# Side-chain requirements of a minibinder against an ArsR family regulator

The surface that the binder covers on its target, an ArsR family transcriptional regulator from Alphaproteobacteria, is largely helical. It brings together two stretches of the chain, both rich in leucine and alanine, with polar and charged side chains among them.

Target sequence: MRQDVKPEFCCAHKPMALGLAALSHPARIEILRHVSGLHASCCKDVVGHLRLAQSTVSQHLKVLVEAGLLRMRPEGQSSRYEVDTEALGSLASELAELASACSNAQNMKSLHSNDGKRGPALND

Starting binder, 68 residues in three helices: PPPPSSEAEALREVMEAGRELGEMPRESLRDLAEILARFAGADSPEARERFYELLRMEAREAREMEAQ

In silico complex, binder last:
């Protein structure tokens, strides 16, 4: 597996970890779906669709922006959000590589986890 | 130079995301898999199933460890 063209040295794992953590909440997944289906959304539009408090929606949007999955632009007293398609595509590509490796190692996990059967209390 | 806590924190967040995936409804995991497949540039039933399988596998491991 080649590691050429690293996007960043020690931060390569950080973008994937932050992106996955940001998407591990049902409300944030729904926010991302809404914003990705629209060209841009303001916080008020998102609040109207999610039936959550505005402060809660603002916190979720901030998490997505800090993970780099959304871009925020100030617009008067409100903010406009749009998907960062490059960042989301990079996350998806990294996860796709992991998914392919896991499919190939799927039998390895079962076969070589004889120690796992002994270690964890899974199969006594 | 800053301590290596940012990398250790990132690894912890990836593992925490696995646990949080175990808490999510199947519909949310399917929505996530669709989003990932679309933005990977090859939205197909096979790509969505691969992403869903990865997410389900991580979520299942977290649930199994907690249920033990």
């Amino acid at each position: 597996m080649r590691q050429d063209v690293k996007p960043e040295f020690c931060c390569a794992h950080k973008p994937m970890a932050l992106g996955l953590a940001a998407l591990s909440h049902p409300a944030r997944i729904e926010i991302l779906r809404h914003v990705s289906g629209l060209h841009a959304s303001c916080c008020k539009d998102v609040v109207g669709h999610l039936r959550l408090a505005q402060s809660t929606v603002s916190q979720h949007l901030k998490v997505l922006v800090e993970a780099g999955l959304l871009r925020m632009r100030p617009e008067g007293q409100s903010s406009r959000y749009e998907v960062d398609t490059e960042a989301l595509g990079s996350l998806a590509s990294e996860l796709a590589e992991l998914a392919s490796a896991c499919s190939n190692a799927q039998n390895m996990k079962s076969l070589h986890s004889n120690d796992g059967k002994r270690g964890p209390a899974l199969n006594d | 130079p800053p301590p290596p806590s940012s990398e250790a924190e990132a690894l912890r967040e990836v593992m925490e995301a696995g646990r949080e995936l175990g808490e999510m409804p199947r519909e949310s995991l399917r929505d996530l898999a669709e989003i990932l497949a679309r933005f990977a540039g090859a939205d197909s039933p096979e790509a969505r199933e691969r992403f869903y399988e990865l997410l389900r596998m991580e979520a299942r491991e977290a649930r199994e460890m907690e249920a033990q």

All structures and binding outcomes described here come from computation rather than experiment.

At the start, the binder's first helix lies against target Leu20, Ala21 and Ser24, and binder Met24, in the following loop, covers target Ser24, His25, Pro26 and Ile29. The second helix reaches from target Leu23 and Arg33 across to target Val83 and Leu88, while the third follows the target helix from Ala92 to Ala99. Each candidate is built from, and compared with, the working design, meaning the best design so far. Residues belong to the binder unless marked as the target's.

## Glu7Trp, Leu32Val and Gln68Ile

With Glu7Trp, Leu32Val and Gln68Ile, the candidate likely ranks below the working design. Leu32, in the second helix, originally rests against target Leu23 and Ile29, whereas Glu7 and Gln68 have no stable partners. A shorter valine may fill that hydrophobic site poorly, but the candidate cannot be placed reliably on the target, so the cause remains open.

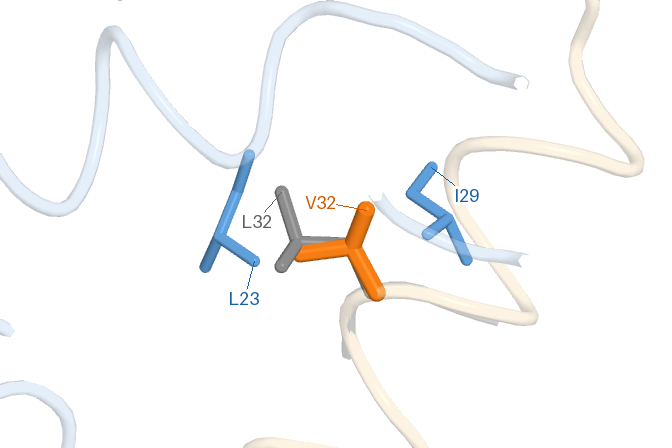
Leu32Val beside target Leu23 and Ile29, with the old side chain in gray, the new one in orange and target residues in blue. The close-ups each come from a single predicted structure, whose polar contacts are dashed; the text counts only contacts that most of the models share.

## Ser28Met, Phe39Leu and Met57Ala

Computation for Ser28Met, Phe39Leu and Met57Ala gives much weaker binding. Beforehand, Ser28 only grazes the target and Met57 makes no lasting contact, but the Phe39 ring, in the second helix, sits among target Ser36, Val83, Thr85 and Leu88. Losing that ring is a plausible cause, although no dependable bound structure emerges to confirm it.

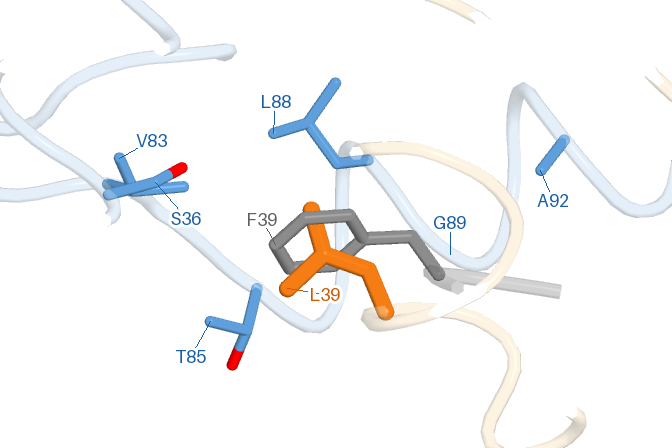
Phe39Leu among target Ser36, Val83, Thr85 and Leu88.

## Ala10Leu

For the Ala10Leu variant, the interface is predicted to bind about as well as before. Ala10, in the first helix, has no consistent partner, while leucine reaches target Met16. The added hydrophobic contact brings no evident benefit, and the starting design stays in place.

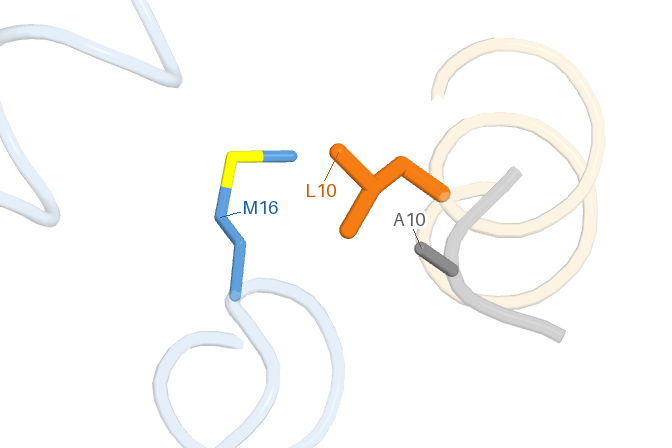
Ala10Leu near target Met16, with the old binder superimposed on the new pose.

## Val14Leu

Grafting Val14Leu onto the working design improves its predicted grip. Valine, in the first helix, brushes target Ala17, and leucine lightly touches target Cys10, Ala17 and Leu20. The binder shifts, bringing Glu13 against target Leu18 while giving up contacts of Ala40, Phe51 and Leu54 with target Ala92, Ala96 and Leu98, respectively. The gain may owe more to this reseating than to direct packing. Leu14 is carried forward.

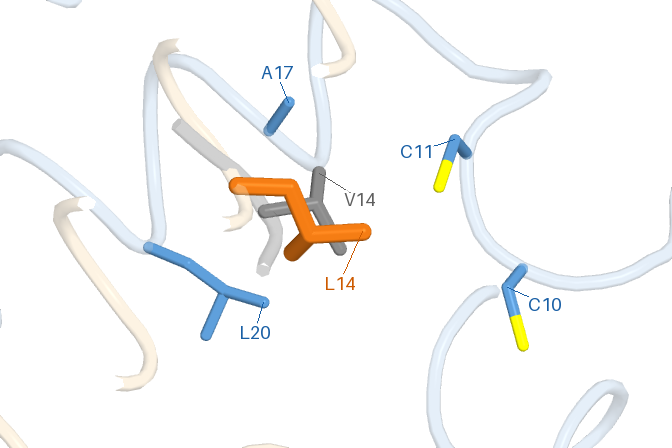
Val14Leu with target Cys10, Cys11, Ala17 and Leu20.

## Asp31Phe

Incorporating Asp31Phe is expected to reduce affinity sharply. Asp31, in the second helix, lies against target Arg33 and forms a salt bridge with it, despite the like charge of nearby target Glu30. Phenylalanine cannot pair charges, and the candidate finds no convincing bound position. This charged patch probably suits a small acidic side chain better than a bulky ring.

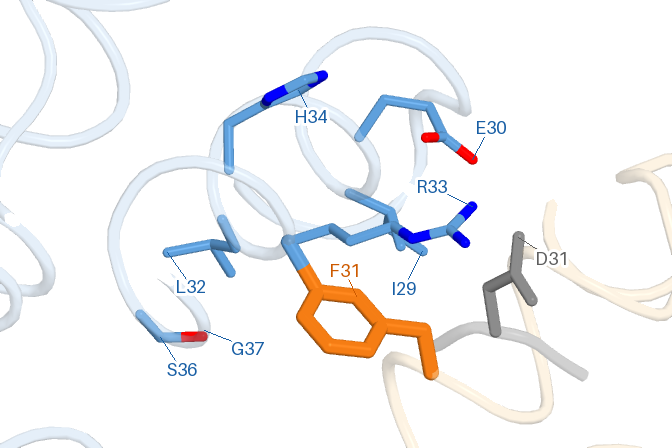
Asp31Phe near target Ile29, Glu30 and Arg33.

## Leu11Met, Leu54Ser and Glu58Leu

Together, Leu11Met, Leu54Ser and Glu58Leu greatly strengthen predicted binding. Position 11 exchanges target Cys11 for target Phe9, whose ring suits a flexible methionine. In the third helix, Ser54 keeps the contact with target Leu95 but not target Ala99. Glu58 only skims target Leu98, and Leu58 lightly meets target Phe9 and Leu20 as well, so removing a charge from these nonpolar surroundings may help.

Elsewhere, Ala10, Leu14 and Leu55 settle against target His13, Ala17 and Leu95, respectively, while Glu13 and Asp31 lose some packing. No single mutation can be credited, and all three enter the working design.

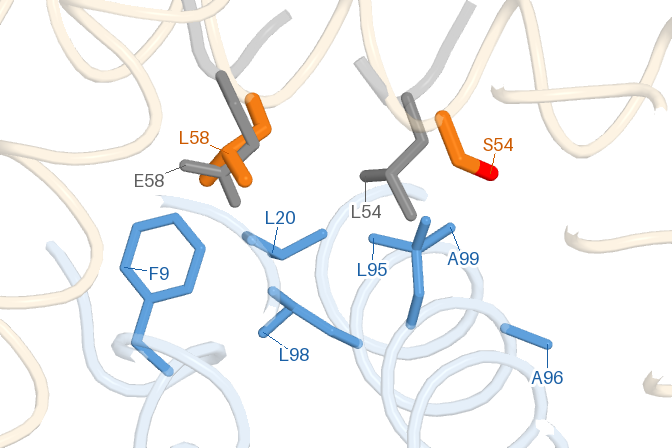
Leu54Ser and Glu58Leu with target Phe9, Leu20, Leu95, Leu98 and Ala99.

## Ala10Trp, Leu14Glu and Met57Leu

With Ala10Trp, Leu14Glu and Met57Leu, the candidate likely ranks far below the working design. Leu14 nestles against target Met16 and Ala17, which glutamate scarcely touches, and a carboxylate is presumably costly beside these nonpolar residues. The other positions also lose partners: Trp10 keeps target His13 but not Lys14, and Leu57 keeps target Cys102 but not Ala99.

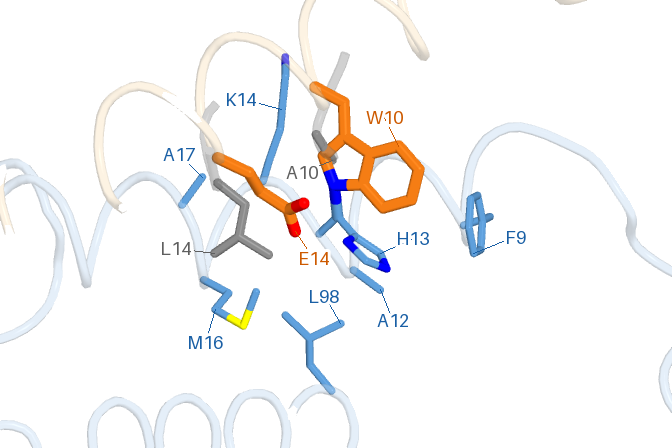
Ala10Trp and Leu14Glu beside target His13, Lys14, Met16 and Ala17.

## Met11Phe, Glu20Arg and Glu61Ala

Computed binding for Met11Phe, Glu20Arg and Glu61Ala is essentially unaltered. Positions 11 and 61 both leave target Phe9, with Phe11 merely grazing target Cys10, and alanine removes the Glu61 salt bridge to target Lys6. Arg20 meets target Ser24 more fully than glutamate does. These effects may cancel, or each may be small. None is retained.

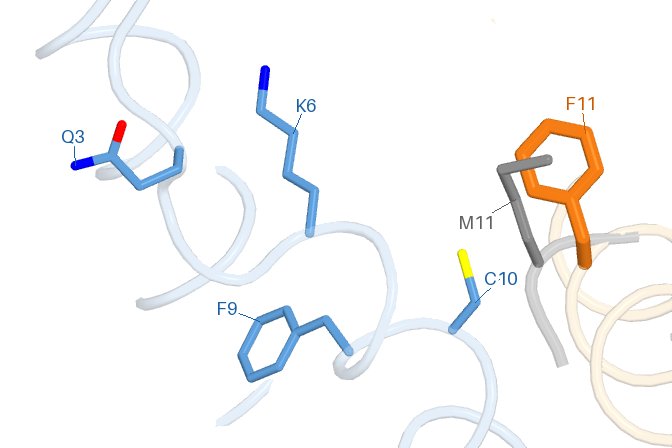
Met11Phe near target Lys6, Phe9 and Cys10.

## Leu14Met, Phe51Asn and Glu64Lys

For the variant with Leu14Met, Phe51Asn and Glu64Lys, the modelled interface binds worse. Met14 preserves the contacts with target Met16 and Ala17, and position 64 is unengaged in either form. The clearest difference lies in the third helix, where Phe51 covers target Ala92 but Asn51 only brushes target Leu95, suggesting a loss of useful hydrophobic coverage.

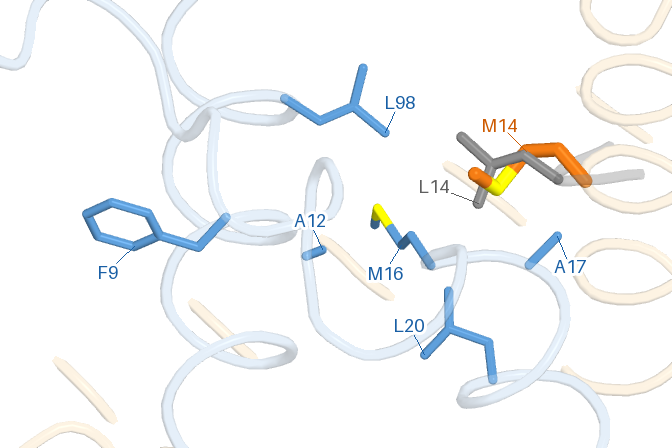
Leu14Met with target Met16, Ala17 and Leu20.

## Ile35Leu

Grafting Ile35Leu onto the working design leaves its predicted grip about the same. Both isomers lie against target Leu32 and Arg33, and Asp31 regains its packing against that arginine. The site apparently accepts either branching pattern in a hydrophobic side chain of this size. Ile35 stays.

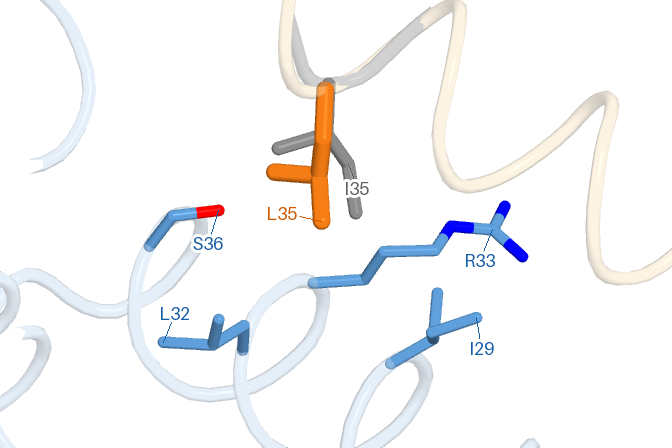
Ile35Leu beside target Leu32 and Arg33.

## Met11Thr, Glu13Phe and Ser54Val

Incorporating Met11Thr, Glu13Phe and Ser54Val is expected to reduce affinity. Threonine hardly reaches target Phe9, the partner of Met11. Phe13 lies against target Ala17 and Leu18, where glutamate only skims the former, and position 54 moves from target Leu95 to Ala99. Leu36 gains target Leu95 as Leu55 loses it, among other rearrangements. The new hydrophobic contacts seem not to repay those lost.

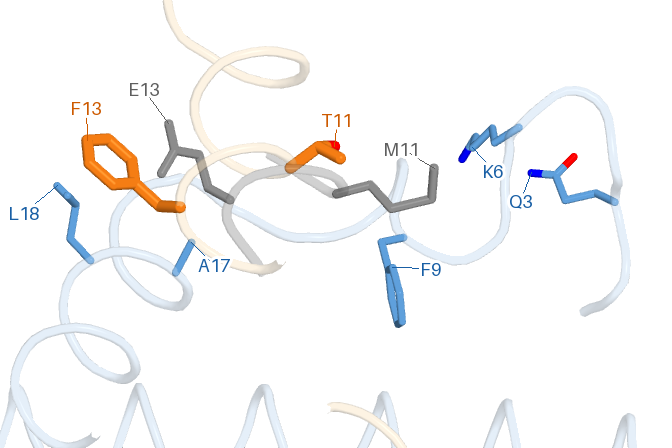
Glu13Phe and Met11Thr with target Phe9, Ala17 and Leu18.

## Met11Asp, Ala17His and Asp31Tyr

Met11Asp, Ala17His and Asp31Tyr greatly weaken predicted binding. Asp11 abandons target Phe9. Binder Ala17 fits against target Leu20 and Ala21, whereas the larger histidine keeps only the latter. Tyr31 lies along target Glu30 and Arg33 but cannot form the salt bridge. Any of these may contribute, and the last echoes Asp31Phe.

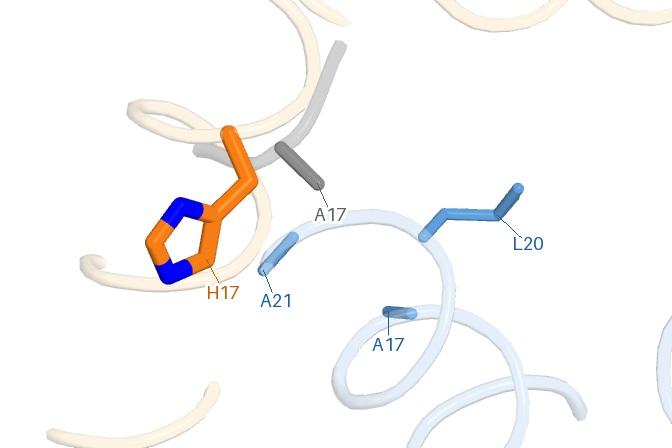
Binder Ala17His facing target Ala17, Leu20 and Ala21.

## Glu20Arg, Phe51Tyr and Glu61Ala

With Glu20Arg, Phe51Tyr and Glu61Ala, the candidate likely ranks alongside the working design. Tyr51 retains the contact with target Ala92, adds a hydrogen bond to its backbone and reaches target Ala96. Arg20 again meets target Ser24, and Ala61 again forfeits target Lys6 and Phe9. Tyrosine appears tolerated, perhaps because the ring survives, but the working design is unchanged.

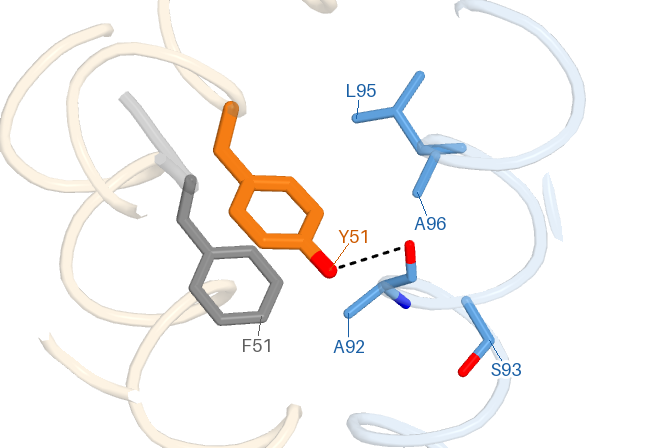
Phe51Tyr beside target Ala92, Leu95 and Ala96.

## Glu13Leu, Ala17Tyr and Leu32Val

Computation for Glu13Leu, Ala17Tyr and Leu32Val gives far weaker binding. Leu13 engages target Met16 and Ala17 more closely than glutamate, but Tyr17 loses target Leu20 and Val32 loses target Ile29. The binder moves, separating Leu14 from target Ala17 and Leu21 from target Ser24, although Glu34 now pairs with target Arg33. A large ring at the close approach of position 17 could explain the displacement.

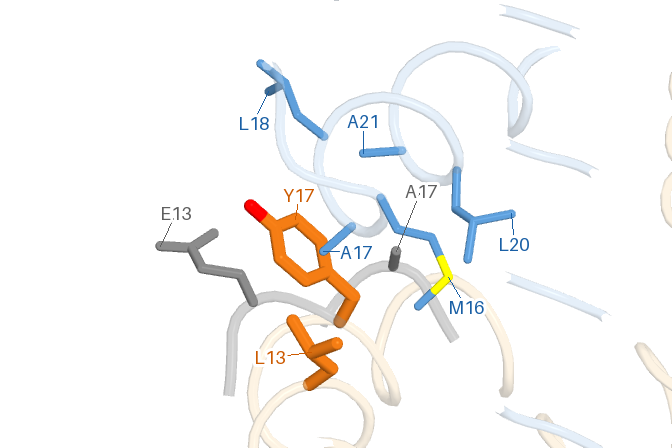
Binder Ala17Tyr and Glu13Leu with target Met16, Ala17, Leu20 and Ala21.

## Ser28Trp, Asp31Glu and Leu58Phe

For the variant with Ser28Trp, Asp31Glu and Leu58Phe, the interface is predicted to bind worse. Position 28 extends from target Pro26 to Ile29 and Glu30, and Glu31 preserves the salt bridge with target Arg33. Phe58 presses against target Phe9, Met16, Leu20 and Leu98, replacing the light contacts of leucine. Although Ala10 loses target His13, the contacts mostly grow and do not explain the decline.

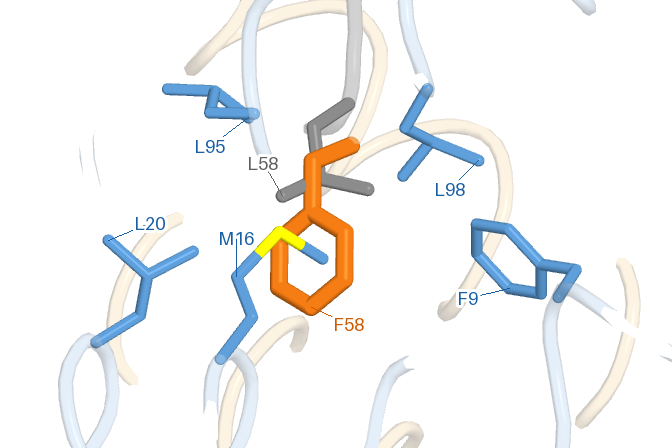
Leu58Phe among target Phe9, Met16, Leu20 and Leu98.

## Glu7Val, Leu14Trp and Leu32Val

Grafting Glu7Val, Leu14Trp and Leu32Val onto the working design markedly loosens its modelled grip. Trp14 keeps target Met16, leaves target Ala17 and spreads over target Leu20, Leu91, Glu94, Leu95 and Leu98. Val7 makes only a glancing contact, and Val32 retains the partners of leucine. Met24, however, loses target Pro26 and Ile29, so accommodating tryptophan may disturb the fit farther along.

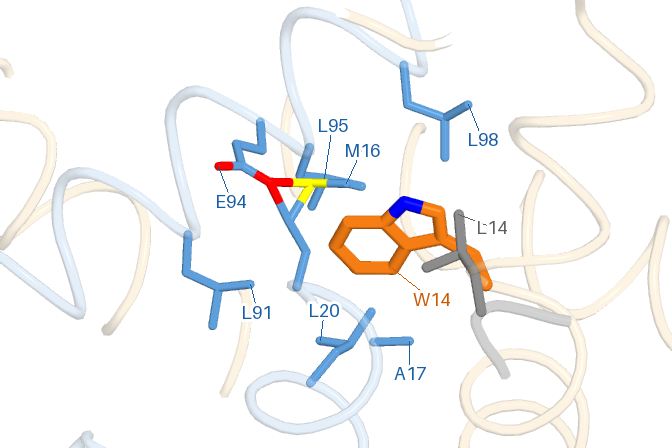
Leu14Trp with target Met16, Leu20, Leu91, Leu95 and Leu98.

## Leu32Met, Arg38Lys and Phe39Val

Incorporating Leu32Met, Arg38Lys and Phe39Val is expected to lower affinity. Met32 still meets target Leu23 and Ile29, but Lys38 lacks the hydrogen bond that arginine makes to target Ser36. Val39 contacts target Leu88 and Gly89, giving up target Ser36, Val83 and Thr85. Valine is probably too small for the site that phenylalanine spans.

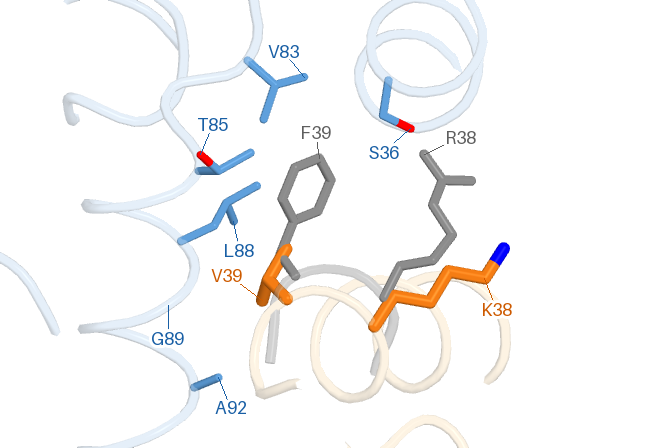
Phe39Val and Arg38Lys near target Ser36, Val83, Thr85 and Leu88.

## Glu16Arg, Ala17Ser and Glu20Arg

Glu16Arg, Ala17Ser and Glu20Arg strengthen predicted binding. Ser17 remains small enough to sit against target Leu20 and replaces the packing against target Ala21 with a hydrogen bond to its backbone. Arg20 rests on target Ser24, which glutamate only grazes, while position 16 stays unengaged. Glu64 gains a salt bridge to target Lys6 and Asp31 packs against target Arg33, though Ala10, Leu14 and Ser28 lose some packing.

The hydrogen bond is an attractive explanation, but it is not isolated, and Glu61Ala could have masked a benefit of Glu20Arg in earlier candidates. All three mutations are carried forward.

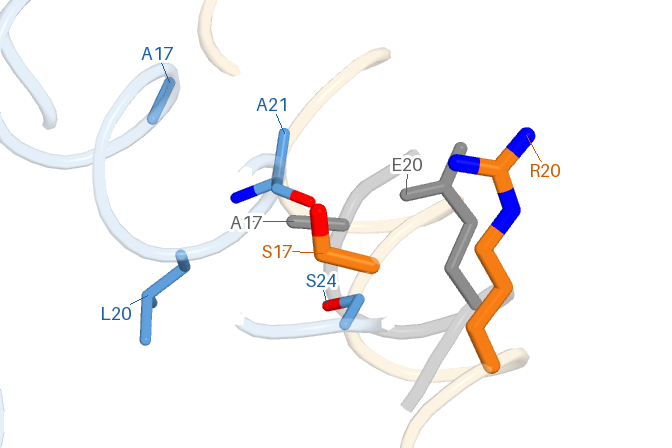
Binder Ala17Ser and Glu20Arg beside target Leu20, Ala21 and Ser24.

## Met15Trp, Phe39Leu and Phe51Met

With Met15Trp, Phe39Leu and Phe51Met, the candidate likely ranks below the working design. Position 15 trades target Phe9 for Leu98, Leu39 holds target Thr85 and Leu88 but not Ser36 or Val83, and Met51 stays on target Ala92. The binder shifts, and despite new packing by Leu14, Met11 leaves target Phe9, Ser54 leaves target Leu95 and Ser17 loses its hydrogen bond. Both added bulk at 15 and the missing ring at 39 may contribute.

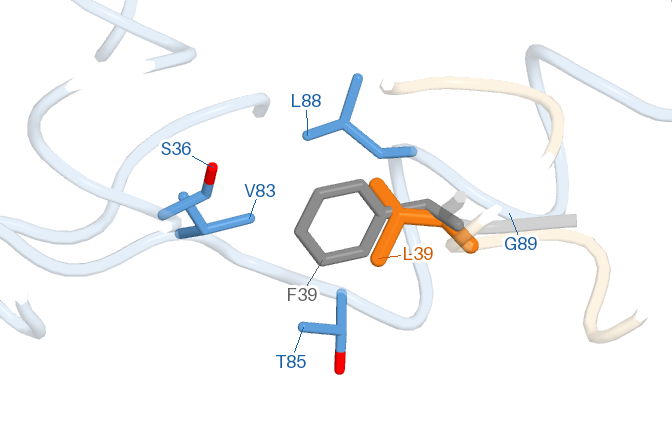
Phe39Leu with target Ser36, Val83, Thr85 and Leu88.

## The resulting design

The best design overall carries Leu11Met, Val14Leu, Glu16Arg, Ala17Ser, Glu20Arg, Leu54Ser and Glu58Leu. It is predicted to bind far better than the start, and its interface is modelled with confidence.

Final sequence: PPPPSSEAEAMRELMRSGRRLGEMPRESLRDLAEILARFAGADSPEARERFYESLRMLAREAREMEAQ

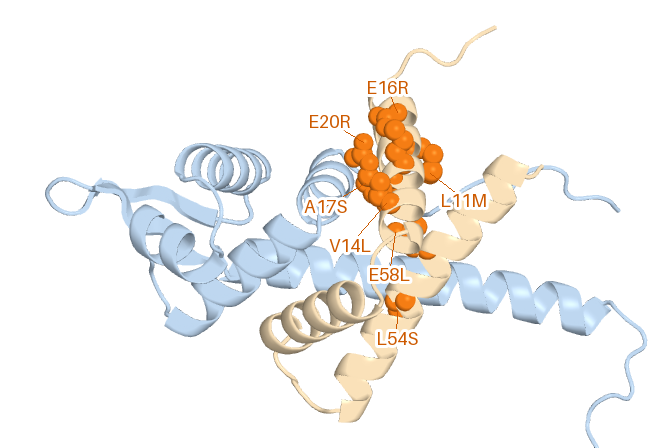
The whole final complex, with the target in pale blue, the binder in pale orange and side chains that differ from the start as orange spheres.

## What the target asks of a binder

In the second helix, the predictions favor phenylalanine at 39 against target Ser36, Val83, Thr85 and Leu88, and leucine at 32 against target Leu23 and Ile29. Every candidate that shrinks either fares worse, although always with other mutations present. Position 35 accepts isoleucine or leucine. Position 31 favors aspartate over an aromatic ring beside target Arg33, even though the final model shows packing there rather than a salt bridge. Met24 and Arg38 add flanking contacts.

In the first helix, the favored side chains are moderate or small: leucine at 14, methionines at 11 and 15 against target Phe9, and serine or alanine at 17 against target Leu20. In the third, they are phenylalanine or tyrosine at 51 over target Ala92, with serine at 54 and leucine at 58 supported only in combination with Met11.

The predictions argue against a negative charge at 11 or 14, large rings at 14, 17 or 31, and smaller side chains at 32 or 39. They do not reward bulk for its own sake, since several candidates gain contacts through larger side chains and still rank lower.